User: The target is ADP ribosylation factor 3: MGNIFGNLLKSLIGKKEMRILMVGLDAAGKTTILYKLKLGEIVTTIPTIGFNVETVEYKNISFTVWDVGGQDKIRPLWRHYFQNTQGLIFVVDSNDRERVNEAREELMRMLAEDELRDAVLLVFANKQPPSHHPPSHHPPSPTPPHPAHPILTPLPTPHRHSPQPPLIPPQDLPNAMNAAEITDKLGLHSLRHRNWYIQATCATSGDGLYEGLDWLANQLKNKK

The starting nanobody, numbered sequentially rather than by an antibody scheme, is: QVQLVESGGGVVQPGRSLRLSCAASGSTFSIAVMGWYRQAPGKQRELVASIYLRTGSLNYADSVKGRFTISRDNSKNTMYLQMNSLKPEDTAVYYCYAIDERNETAYRTGVDIYWGQGTQVTVSS

Structure prediction before any mutation:
Amino acid sequence: MGNIFGNLLKSLIGKKEMRILMVGLDAAGKTTILYKLKLGEIVTTIPTIGFNVETVEYKNISFTVWDVGGQDKIRPLWRHYFQNTQGLIFVVDSNDRERVNEAREELMRMLAEDELRDAVLLVFANKQPPSHHPPSHHPPSPTPPHPAHPILTPLPTPHRHSPQPPLIPPQDLPNAMNAAEITDKLGLHSLRHRNWYIQATCATSGDGLYEGLDWLANQLKNKK
Amino acid sequence: QVQLVESGGGVVQPGRSLRLSCAASGSTFSIAVMGWYRQAPGKQRELVASIYLRTGSLNYADSVKGRFTISRDNSKNTMYLQMNSLKPEDTAVYYCYAIDERNETAYRTGVDIYWGQGTQVTVSS
Repeated sequence: MGNIFGNLLKSLIGKKEMRILMVGLDAAGKTTILYKLKLGEIVTTIPTIGFNVETVEYKNISFTVWDVGGQDKIRPLWRHYFQNTQGLIFVVDSNDRERVNEAREELMRMLAEDELRDAVLLVFANKQPPSHHPPSHHPPSPTPPHPAHPILTPLPTPHRHSPQPPLIPPQDLPNAMNAAEITDKLGLHSLRHRNWYIQATCATSGDGLYEGLDWLANQLKNKK
Repeated sequence: QVQLVESGGGVVQPGRSLRLSCAASGSTFSIAVMGWYRQAPGKQRELVASIYLRTGSLNYADSVKGRFTISRDNSKNTMYLQMNSLKPEDTAVYYCYAIDERNETAYRTGVDIYWGQGTQVTVSS
């Protein structure tokens, strides 16, 4: 019974039909995140060659996932999924500096869509293992020995008055972009009329997913 | 809280130079990015330049590469934008910004974004 992500979405269940899109470049970790949520069976639809859509239905909530980028000719097919979309999750690979500008362009094209004007934006800055797909490639990576842990110390005071020792984030990786760098490279700080949040995640461990979805659920609960 | 104060704007002739300053004060320990945006009349804000403080790397918009140089004086928490070979197209309000990375939890990274009030740069004869 204890699916913690299902519990987060509890306040949205039994209300209006809701679509949450989760998009990003290929290999950003979207499918891994979808599996980690354990909200139901993943159904794959292929409206045309080169456009693969993964969907999970959880009560009245539809999570719909695809890769952005690629051929412009498939973009008109995306509009089918924009209707009734209240949340947009954009997944960025924190290690993929080479494509972060492409990710920014795709994000901004999505946000320019009229039907997504009022969607709440959650960005997952997803940290993937150094040897993600080519196992014969072992990067001589100075990756931190372990990811950040979910041990939380509440901040009872304003930023400048917190006496608590900082939790130990995995900040040592020279190649990984932190949330501030991704905020800057994606241009999130230029979004003046968009409700947005950025969350560092590790899709393979599940770290950060609870916090990101908690923020999203709270925003959608209060949204008109 | 972080306060950002820009200075150095003004009216100059094409081909001349200006140097903008952005002094940061307050709780600056966790500032991770500083930079400049500009906004011309009737246009959206656009990125000009950024400094990524963890790595020291710099980022420039294509329209200003080779003409503008962003730099930082750590001892004064002050960032500079040296603007050479100014063109009428550079006319805009220039905004300094900072991205503050808060340490809330190991798995929760919040950012706060601070903006200066802007300084006008006008390039005209």

Expert: All structures and binding effects discussed here are predictions, and none is measured.

User: The binder's Ile113, in CDR3, rests against target His189 and Trp196. What does Ile113Thr do?

Expert: This variant is inferior by the score, so the starting nanobody remains the working design. Threonine hydrogen-bonds to His189 but leaves Trp196, and the pose shifts. Binder Tyr97 and Ile99 also lose His189, and binder Val111 loses Trp196. Isoleucine's nonpolar bulk probably holds this cluster together.

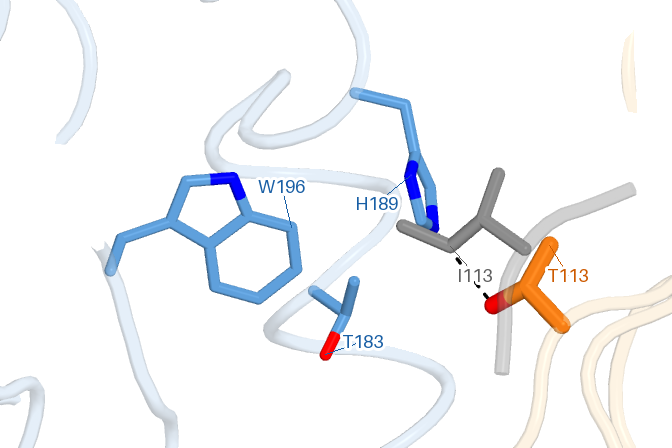
Ile113Thr is shown near Thr183, His189 and Trp196, with the old side chain gray, the new one orange and these target residues blue. Here and below, any dashes link polar atoms that lie close in one sampled model; a bond that most other predictions lack is treated as absent in the text.

User: Ser50 in CDR2 hydrogen-bonds to Asp184 on a target helix. How does Ser50Lys fare?

Expert: It is far inferior by the score, and no reliable pose emerges. Although lysine could in principle pair with aspartate, its long side chain may not fit where serine sits.

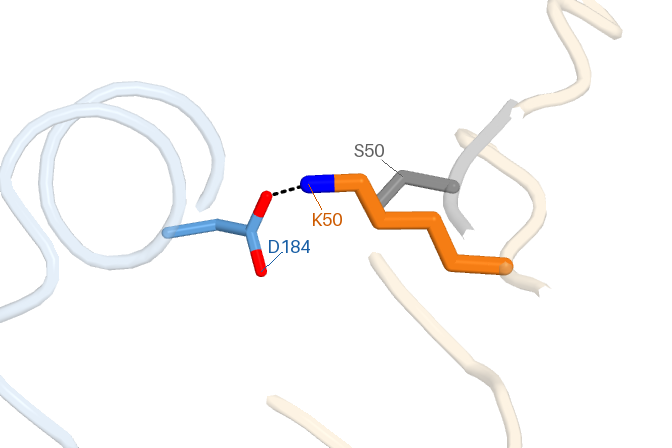
Ser50Lys is shown beside target Asp184.

User: Back at binder Ile113, which touches target His189 and Trp196, what about Ile113Tyr?

Expert: By the score, it is far inferior to the working design. The binder adopts a different pose, with tyrosine touching His189 but not Trp196. The large ring seems a poor match for the space isoleucine fills.

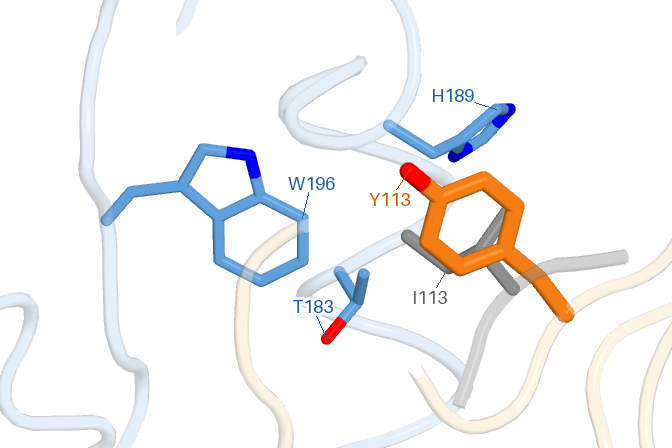
Ile113Tyr appears with target Thr183, His189 and Trp196.

User: In CDR3, Tyr107 touches target Asp207 and hydrogen-bonds through its backbone to target Gln199, while Asp112 has no lasting contact. What happens with Tyr107Val plus Asp112Gln?

Expert: The pair is far inferior by the score. In a shifted pose, Val107 lies against target Ala179, Trp196 and Ile198, bonding backbone to backbone with Ile198, and Gln112 stays unengaged. Valine may draw the loop onto a nonpolar patch otherwise used by binder Val111, but the substitutions' effects cannot be separated.

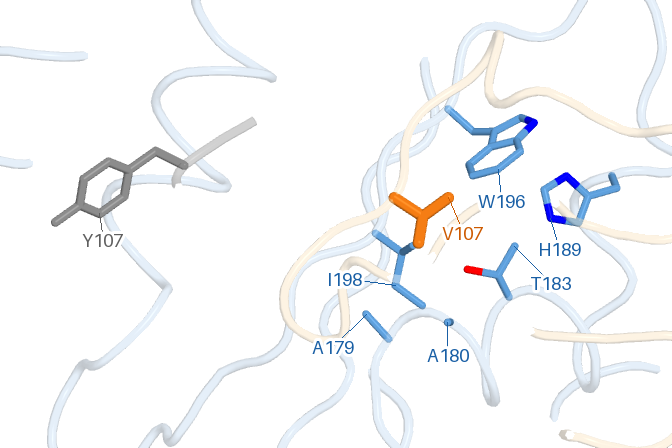
Tyr107Val is shown with target Ala179, Ala180, Thr183, His189, Trp196 and Ile198, with the old binder overlaid on the new pose.

User: What if that same tyrosine, with its contacts to target Gln199 and Asp207, changes alone as Tyr107Lys?

Expert: This variant is superior by the score and becomes the working design. Lys107 keeps the backbone bond to Gln199 and now lies against target Glu211. Binder Thr109 gains hydrogen bonds to target Gln199 and the Ala200 backbone, and binder Glu101 meets target Ala180. A flexible, positive side chain plausibly suits this acidic area, though no salt bridge is predicted.

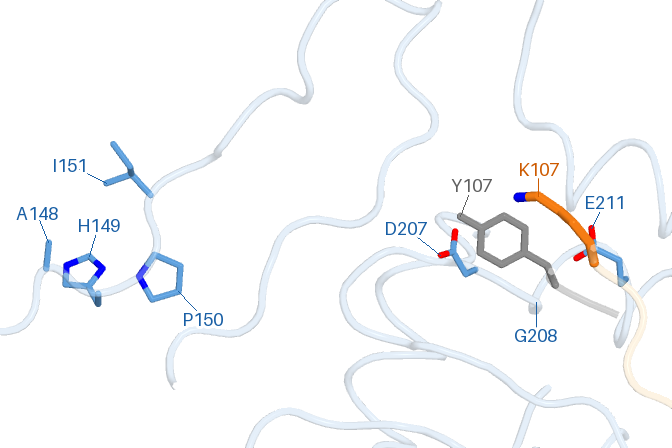
Tyr107Lys appears with nearby target residues including Asp207, Gly208 and Glu211.

User: Val33 in CDR1 sits against target Ala180 and Asp184. How does Val33Ile compare?

Expert: It is inferior by the score. Isoleucine keeps those contacts and adds target Glu181, so the contacts alone do not explain the result. The extra carbon may crowd the helix.

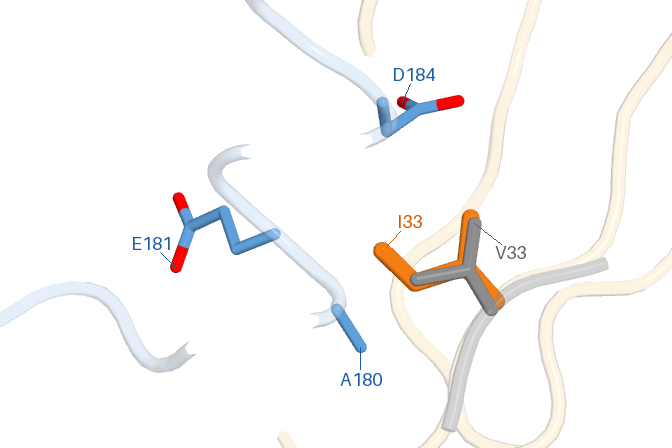
Val33Ile is shown with target Ala180, Glu181 and Asp184.

User: What does Ile113Ser do to the binder position facing target His189 and Trp196?

Expert: The result is far inferior by the score. Serine hydrogen-bonds to His189 but gives up the nonpolar contacts, and the pose shifts. Binder Arg45 gains a bond to the His189 backbone, while binder Tyr97, Glu101 and Lys107 part from target His189, Ala180 and Glu211, respectively. The new hydrogen bonds apparently cannot replace the lost packing.

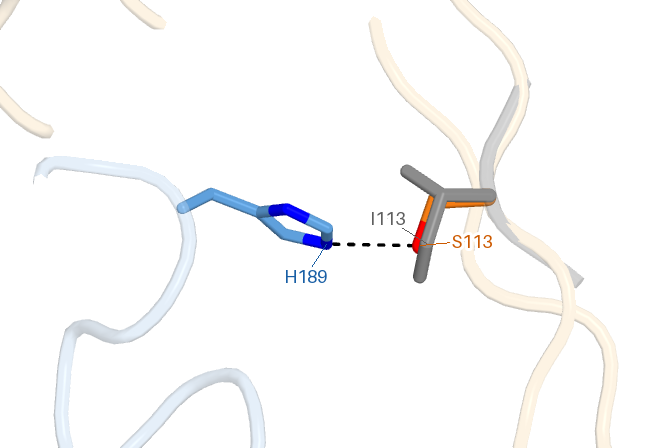
Ile113Ser appears beside target His189, with the old binder overlaid on the new pose.

User: And Val33Gln, where the binder's valine meets target Ala180 and Asp184?

Expert: That variant is far inferior by the score and cannot be placed on the target with confidence. Glutamine is longer and more polar than valine. Taken with the isoleucine result, this suggests a space suited to a compact side chain.

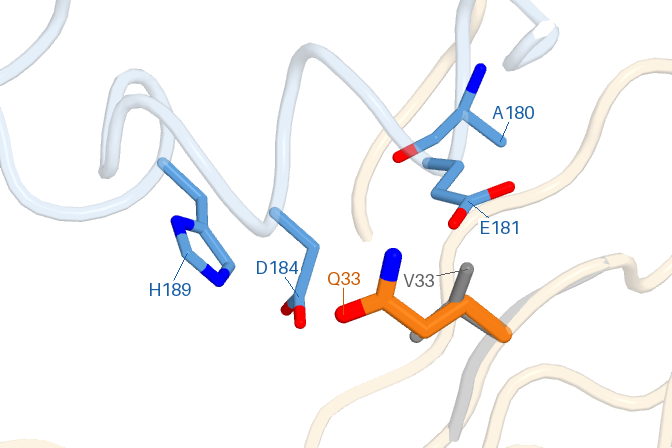
Val33Gln is overlaid on the working design's pose, near target Ala180, Glu181, Asp184 and His189.

User: In CDR3, Ile99 nestles among target Ala180, Thr183, Asp184 and His189, and Thr109 hydrogen-bonds to target Gln199 and Ala200. What about Ile99Leu with Thr109Ser?

Expert: Together they are far inferior by the score. Leu99 keeps the same neighbours, but Ser109 trades threonine's contacts for a backbone bond to target Tyr197, and binder Val111 loses target Trp196. A looser fit along the target strand may contribute, although either substitution could be responsible.

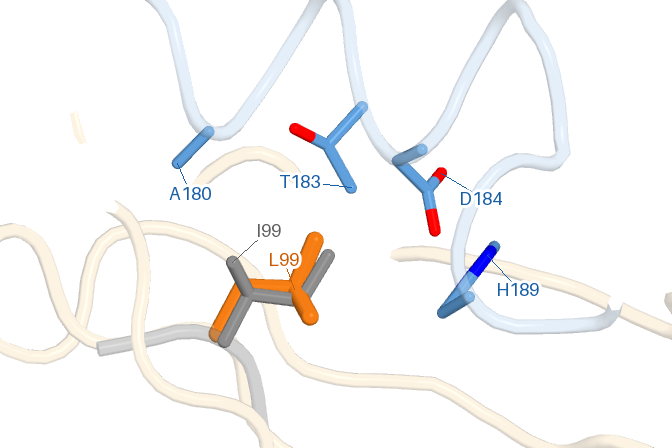
Ile99Leu is shown among target Ala180, Thr183, Asp184 and His189.

User: Asn59 in CDR2 only grazes target Asp184. What comes of Asn59Asp?

Expert: It is superior by the score and joins Lys107 in the working design. Asp59 just brushes target Lys185. A negative charge near that lysine may help, but so faint a contact does not settle the reason.

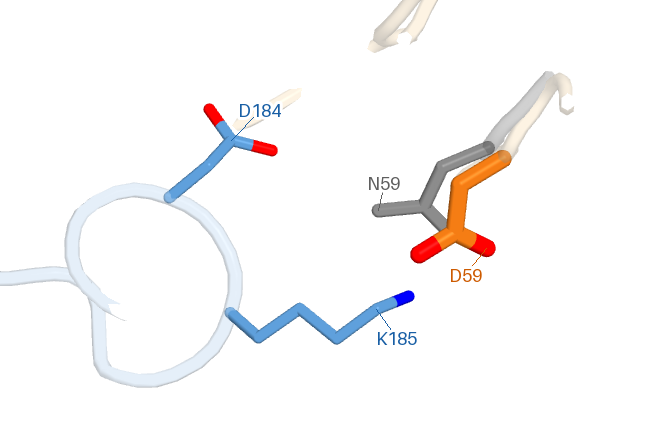
Asn59Asp appears near target Asp184 and Lys185.

User: With Asp59 in place, how does Ile113Ser fare at the binder's contact with target His189 and Trp196?

Expert: By the score, it is inferior to the new working design. Serine hardly reaches His189, and the binder's framework Tyr37 loses a hydrogen bond to that histidine. Again, a small polar residue seems unable to fill isoleucine's place.

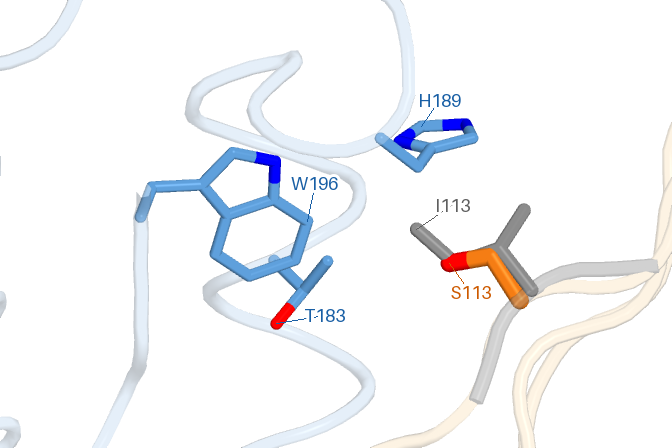
Ile113Ser is shown with target Thr183, His189 and Trp196.

User: Binder Ile99 touches target Ala180, Thr183, Asp184 and His189. What does Ile99Leu do alone?

Expert: It proves far inferior by the score. Leucine touches the same residues, but the pose shifts and binder Val111 loses target Thr183 and Trp196. Leucine and isoleucine are isomers, so the position of the branch probably matters. This substitution could also account for the earlier result with Thr109Ser.

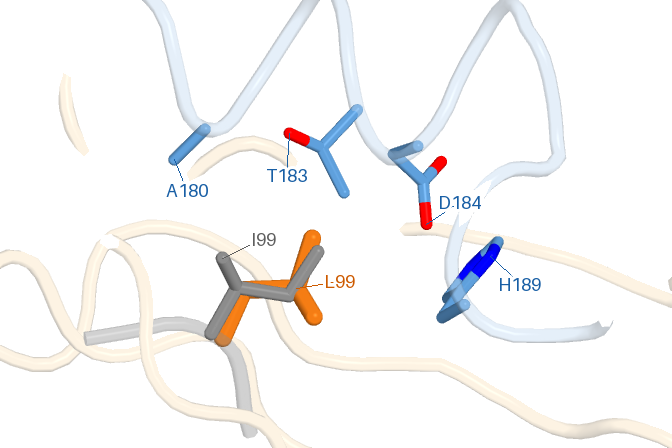
Ile99Leu appears beside target Ala180, Thr183, Asp184 and His189.

User: Tyr97 in CDR3 hydrogen-bonds to target Asp184 and leans on both it and His189. What about Tyr97Leu?

Expert: This variant is far inferior by the score, with no dependable pose. Leucine lacks both the hydroxyl that bonds to Asp184 and the aromatic ring, and either loss could matter.

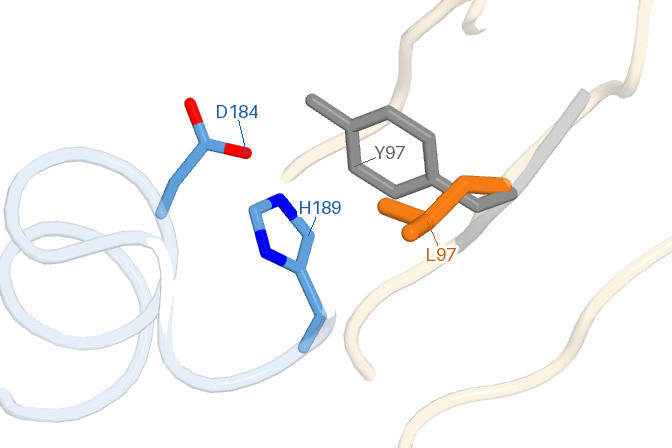
Tyr97Leu is overlaid on the working design's pose, beside target Asp184 and His189.

User: Ala32 in CDR1 lightly touches target Ala180, and Ala106 in CDR3 has no persistent contact. How do Ala32Asp and Ala106Gly fare together?

Expert: The pair is superior by the score, and both enter the working design. Asp32 hydrogen-bonds to target Asn178 and rests against Ala180, while Gly106 stays unengaged. Binder Val33, Glu101 and Thr109 gain packing against target Glu181, Ala179 and Gln199, respectively, although Glu101 leaves Ala180 and binder Val111 leaves target Thr183. Aspartate may secure the start of the helix, and glycine may let CDR3 settle, but neither can be credited alone.

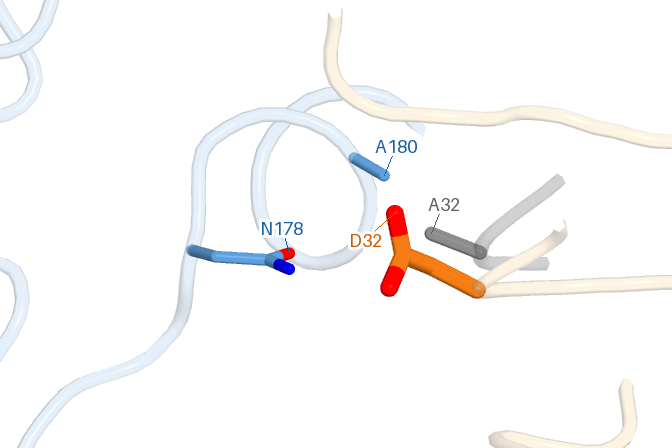
Ala32Asp is shown with target Asn178 and Ala180.

User: Thr55 in CDR2 touches target Pro174, and binder Ile99 sits among target Ala180, Thr183, Asp184 and His189. What happens with Thr55Gln plus Ile99Tyr?

Expert: By the score, the combination is far inferior, and its pose is uncertain. Since position 99 does not even tolerate leucine, a bulky tyrosine is a likely cause, though Gln55 may contribute.

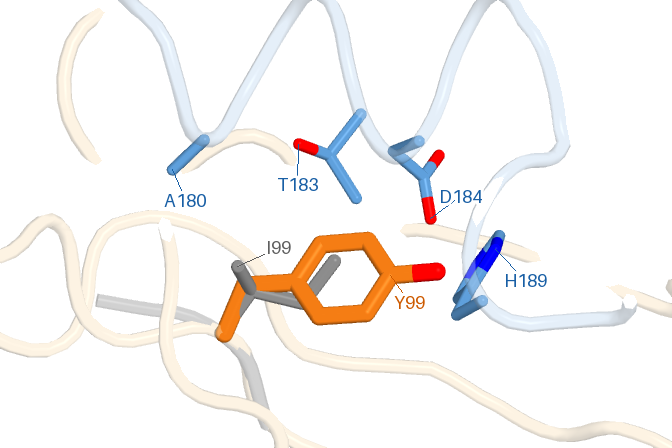
Ile99Tyr is overlaid on the working design's pose, among target Ala180, Thr183, Asp184 and His189.

User: Arg54 in CDR2 forms a salt bridge with target Glu181 and touches Pro174 and Asn178. Binder Thr109 hydrogen-bonds to target Tyr197, Gln199 and Ala200. What about Arg54Gly with Thr109Ile?

Expert: This variant is inferior by the score. Gly54 makes no lasting contact, and Ile109 holds only Ala200, through packing and a backbone bond. Binder Glu101 gains a bond to the target's Ala179 backbone, but binder Lys107 leaves target Glu211 and binder Gly110 loses its backbone bond to target Ile198. Losing the salt bridge, the strand bonds or both could explain the outcome.

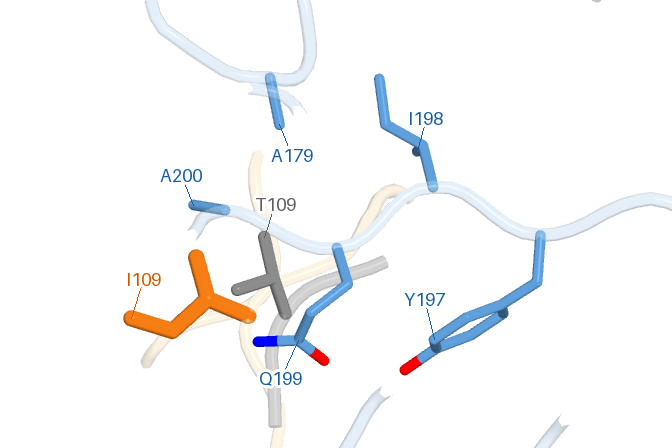
Thr109Ile appears with target Ala179, Tyr197, Ile198, Gln199 and Ala200.

User: Binder Ser50 hydrogen-bonds to target Asp184. How does Ser50Asn compare?

Expert: It comes out inferior by the score. Asparagine keeps that bond, but binder Val33 and Lys107 part from target Glu181 and Glu211, and binder Arg108 loses a salt bridge with target Asp214. As with lysine, a larger side chain may fit poorly here.

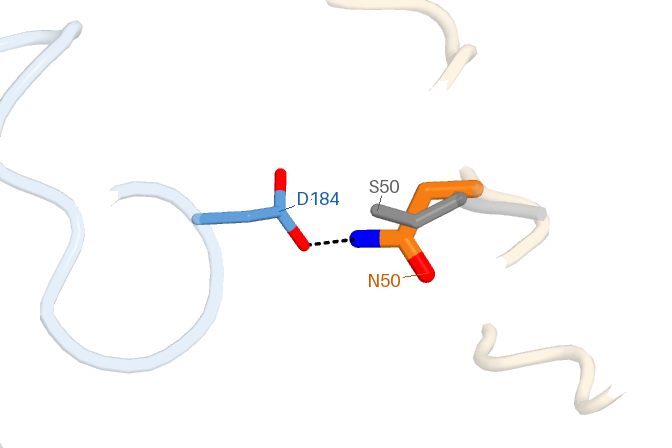
Ser50Asn is shown beside target Asp184.

User: Which design is best overall?

Expert: The working design carrying Ala32Asp, Asn59Asp, Ala106Gly and Tyr107Lys is far superior to the start by the score, and its interface is predicted with confidence. Its sequence is: QVQLVESGGGVVQPGRSLRLSCAASGSTFSIDVMGWYRQAPGKQRELVASIYLRTGSLDYADSVKGRFTISRDNSKNTMYLQMNSLKPEDTAVYYCYAIDERNETGKRTGVDIYWGQGTQVTVSS

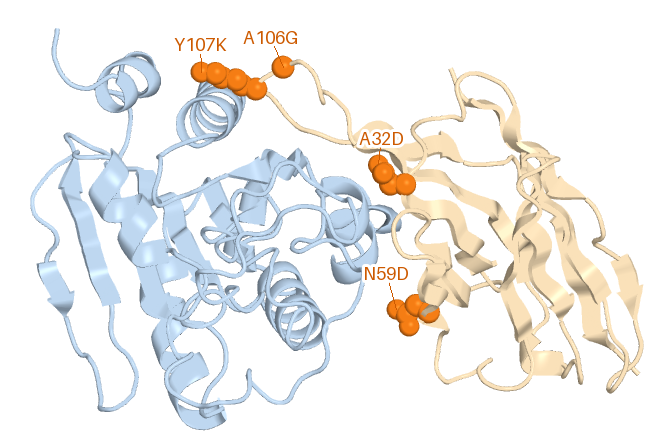
The final complex shows the target in pale blue and the binder in pale orange, with side chains that differ from the start as orange spheres.

User: What does this target want from a binder?

Expert: The predictions favor a close fit around target Asp184, with hydrogen bonds from binder Ser50, Tyr52 and Tyr97 and packing from the beta-branched Val33 and Ile99. Binder Ile113 supplies nonpolar bulk against target His189 and Trp196, alongside binder Val111. Binder Thr109 and Gly110 bond along the target strand from Tyr197 to Ala200.

Around that core, they favor charged binder residues: Lys107 near target Glu211, Asp59 near target Lys185, and probably Arg54 against target Glu181. Binder Asp32, beside target Asn178, is favored in combination with Gly106.

They argue against enlarging binder positions 33 or 50, changing the branching at 99, replacing Tyr97 with leucine, and putting a small polar residue or tyrosine at 113.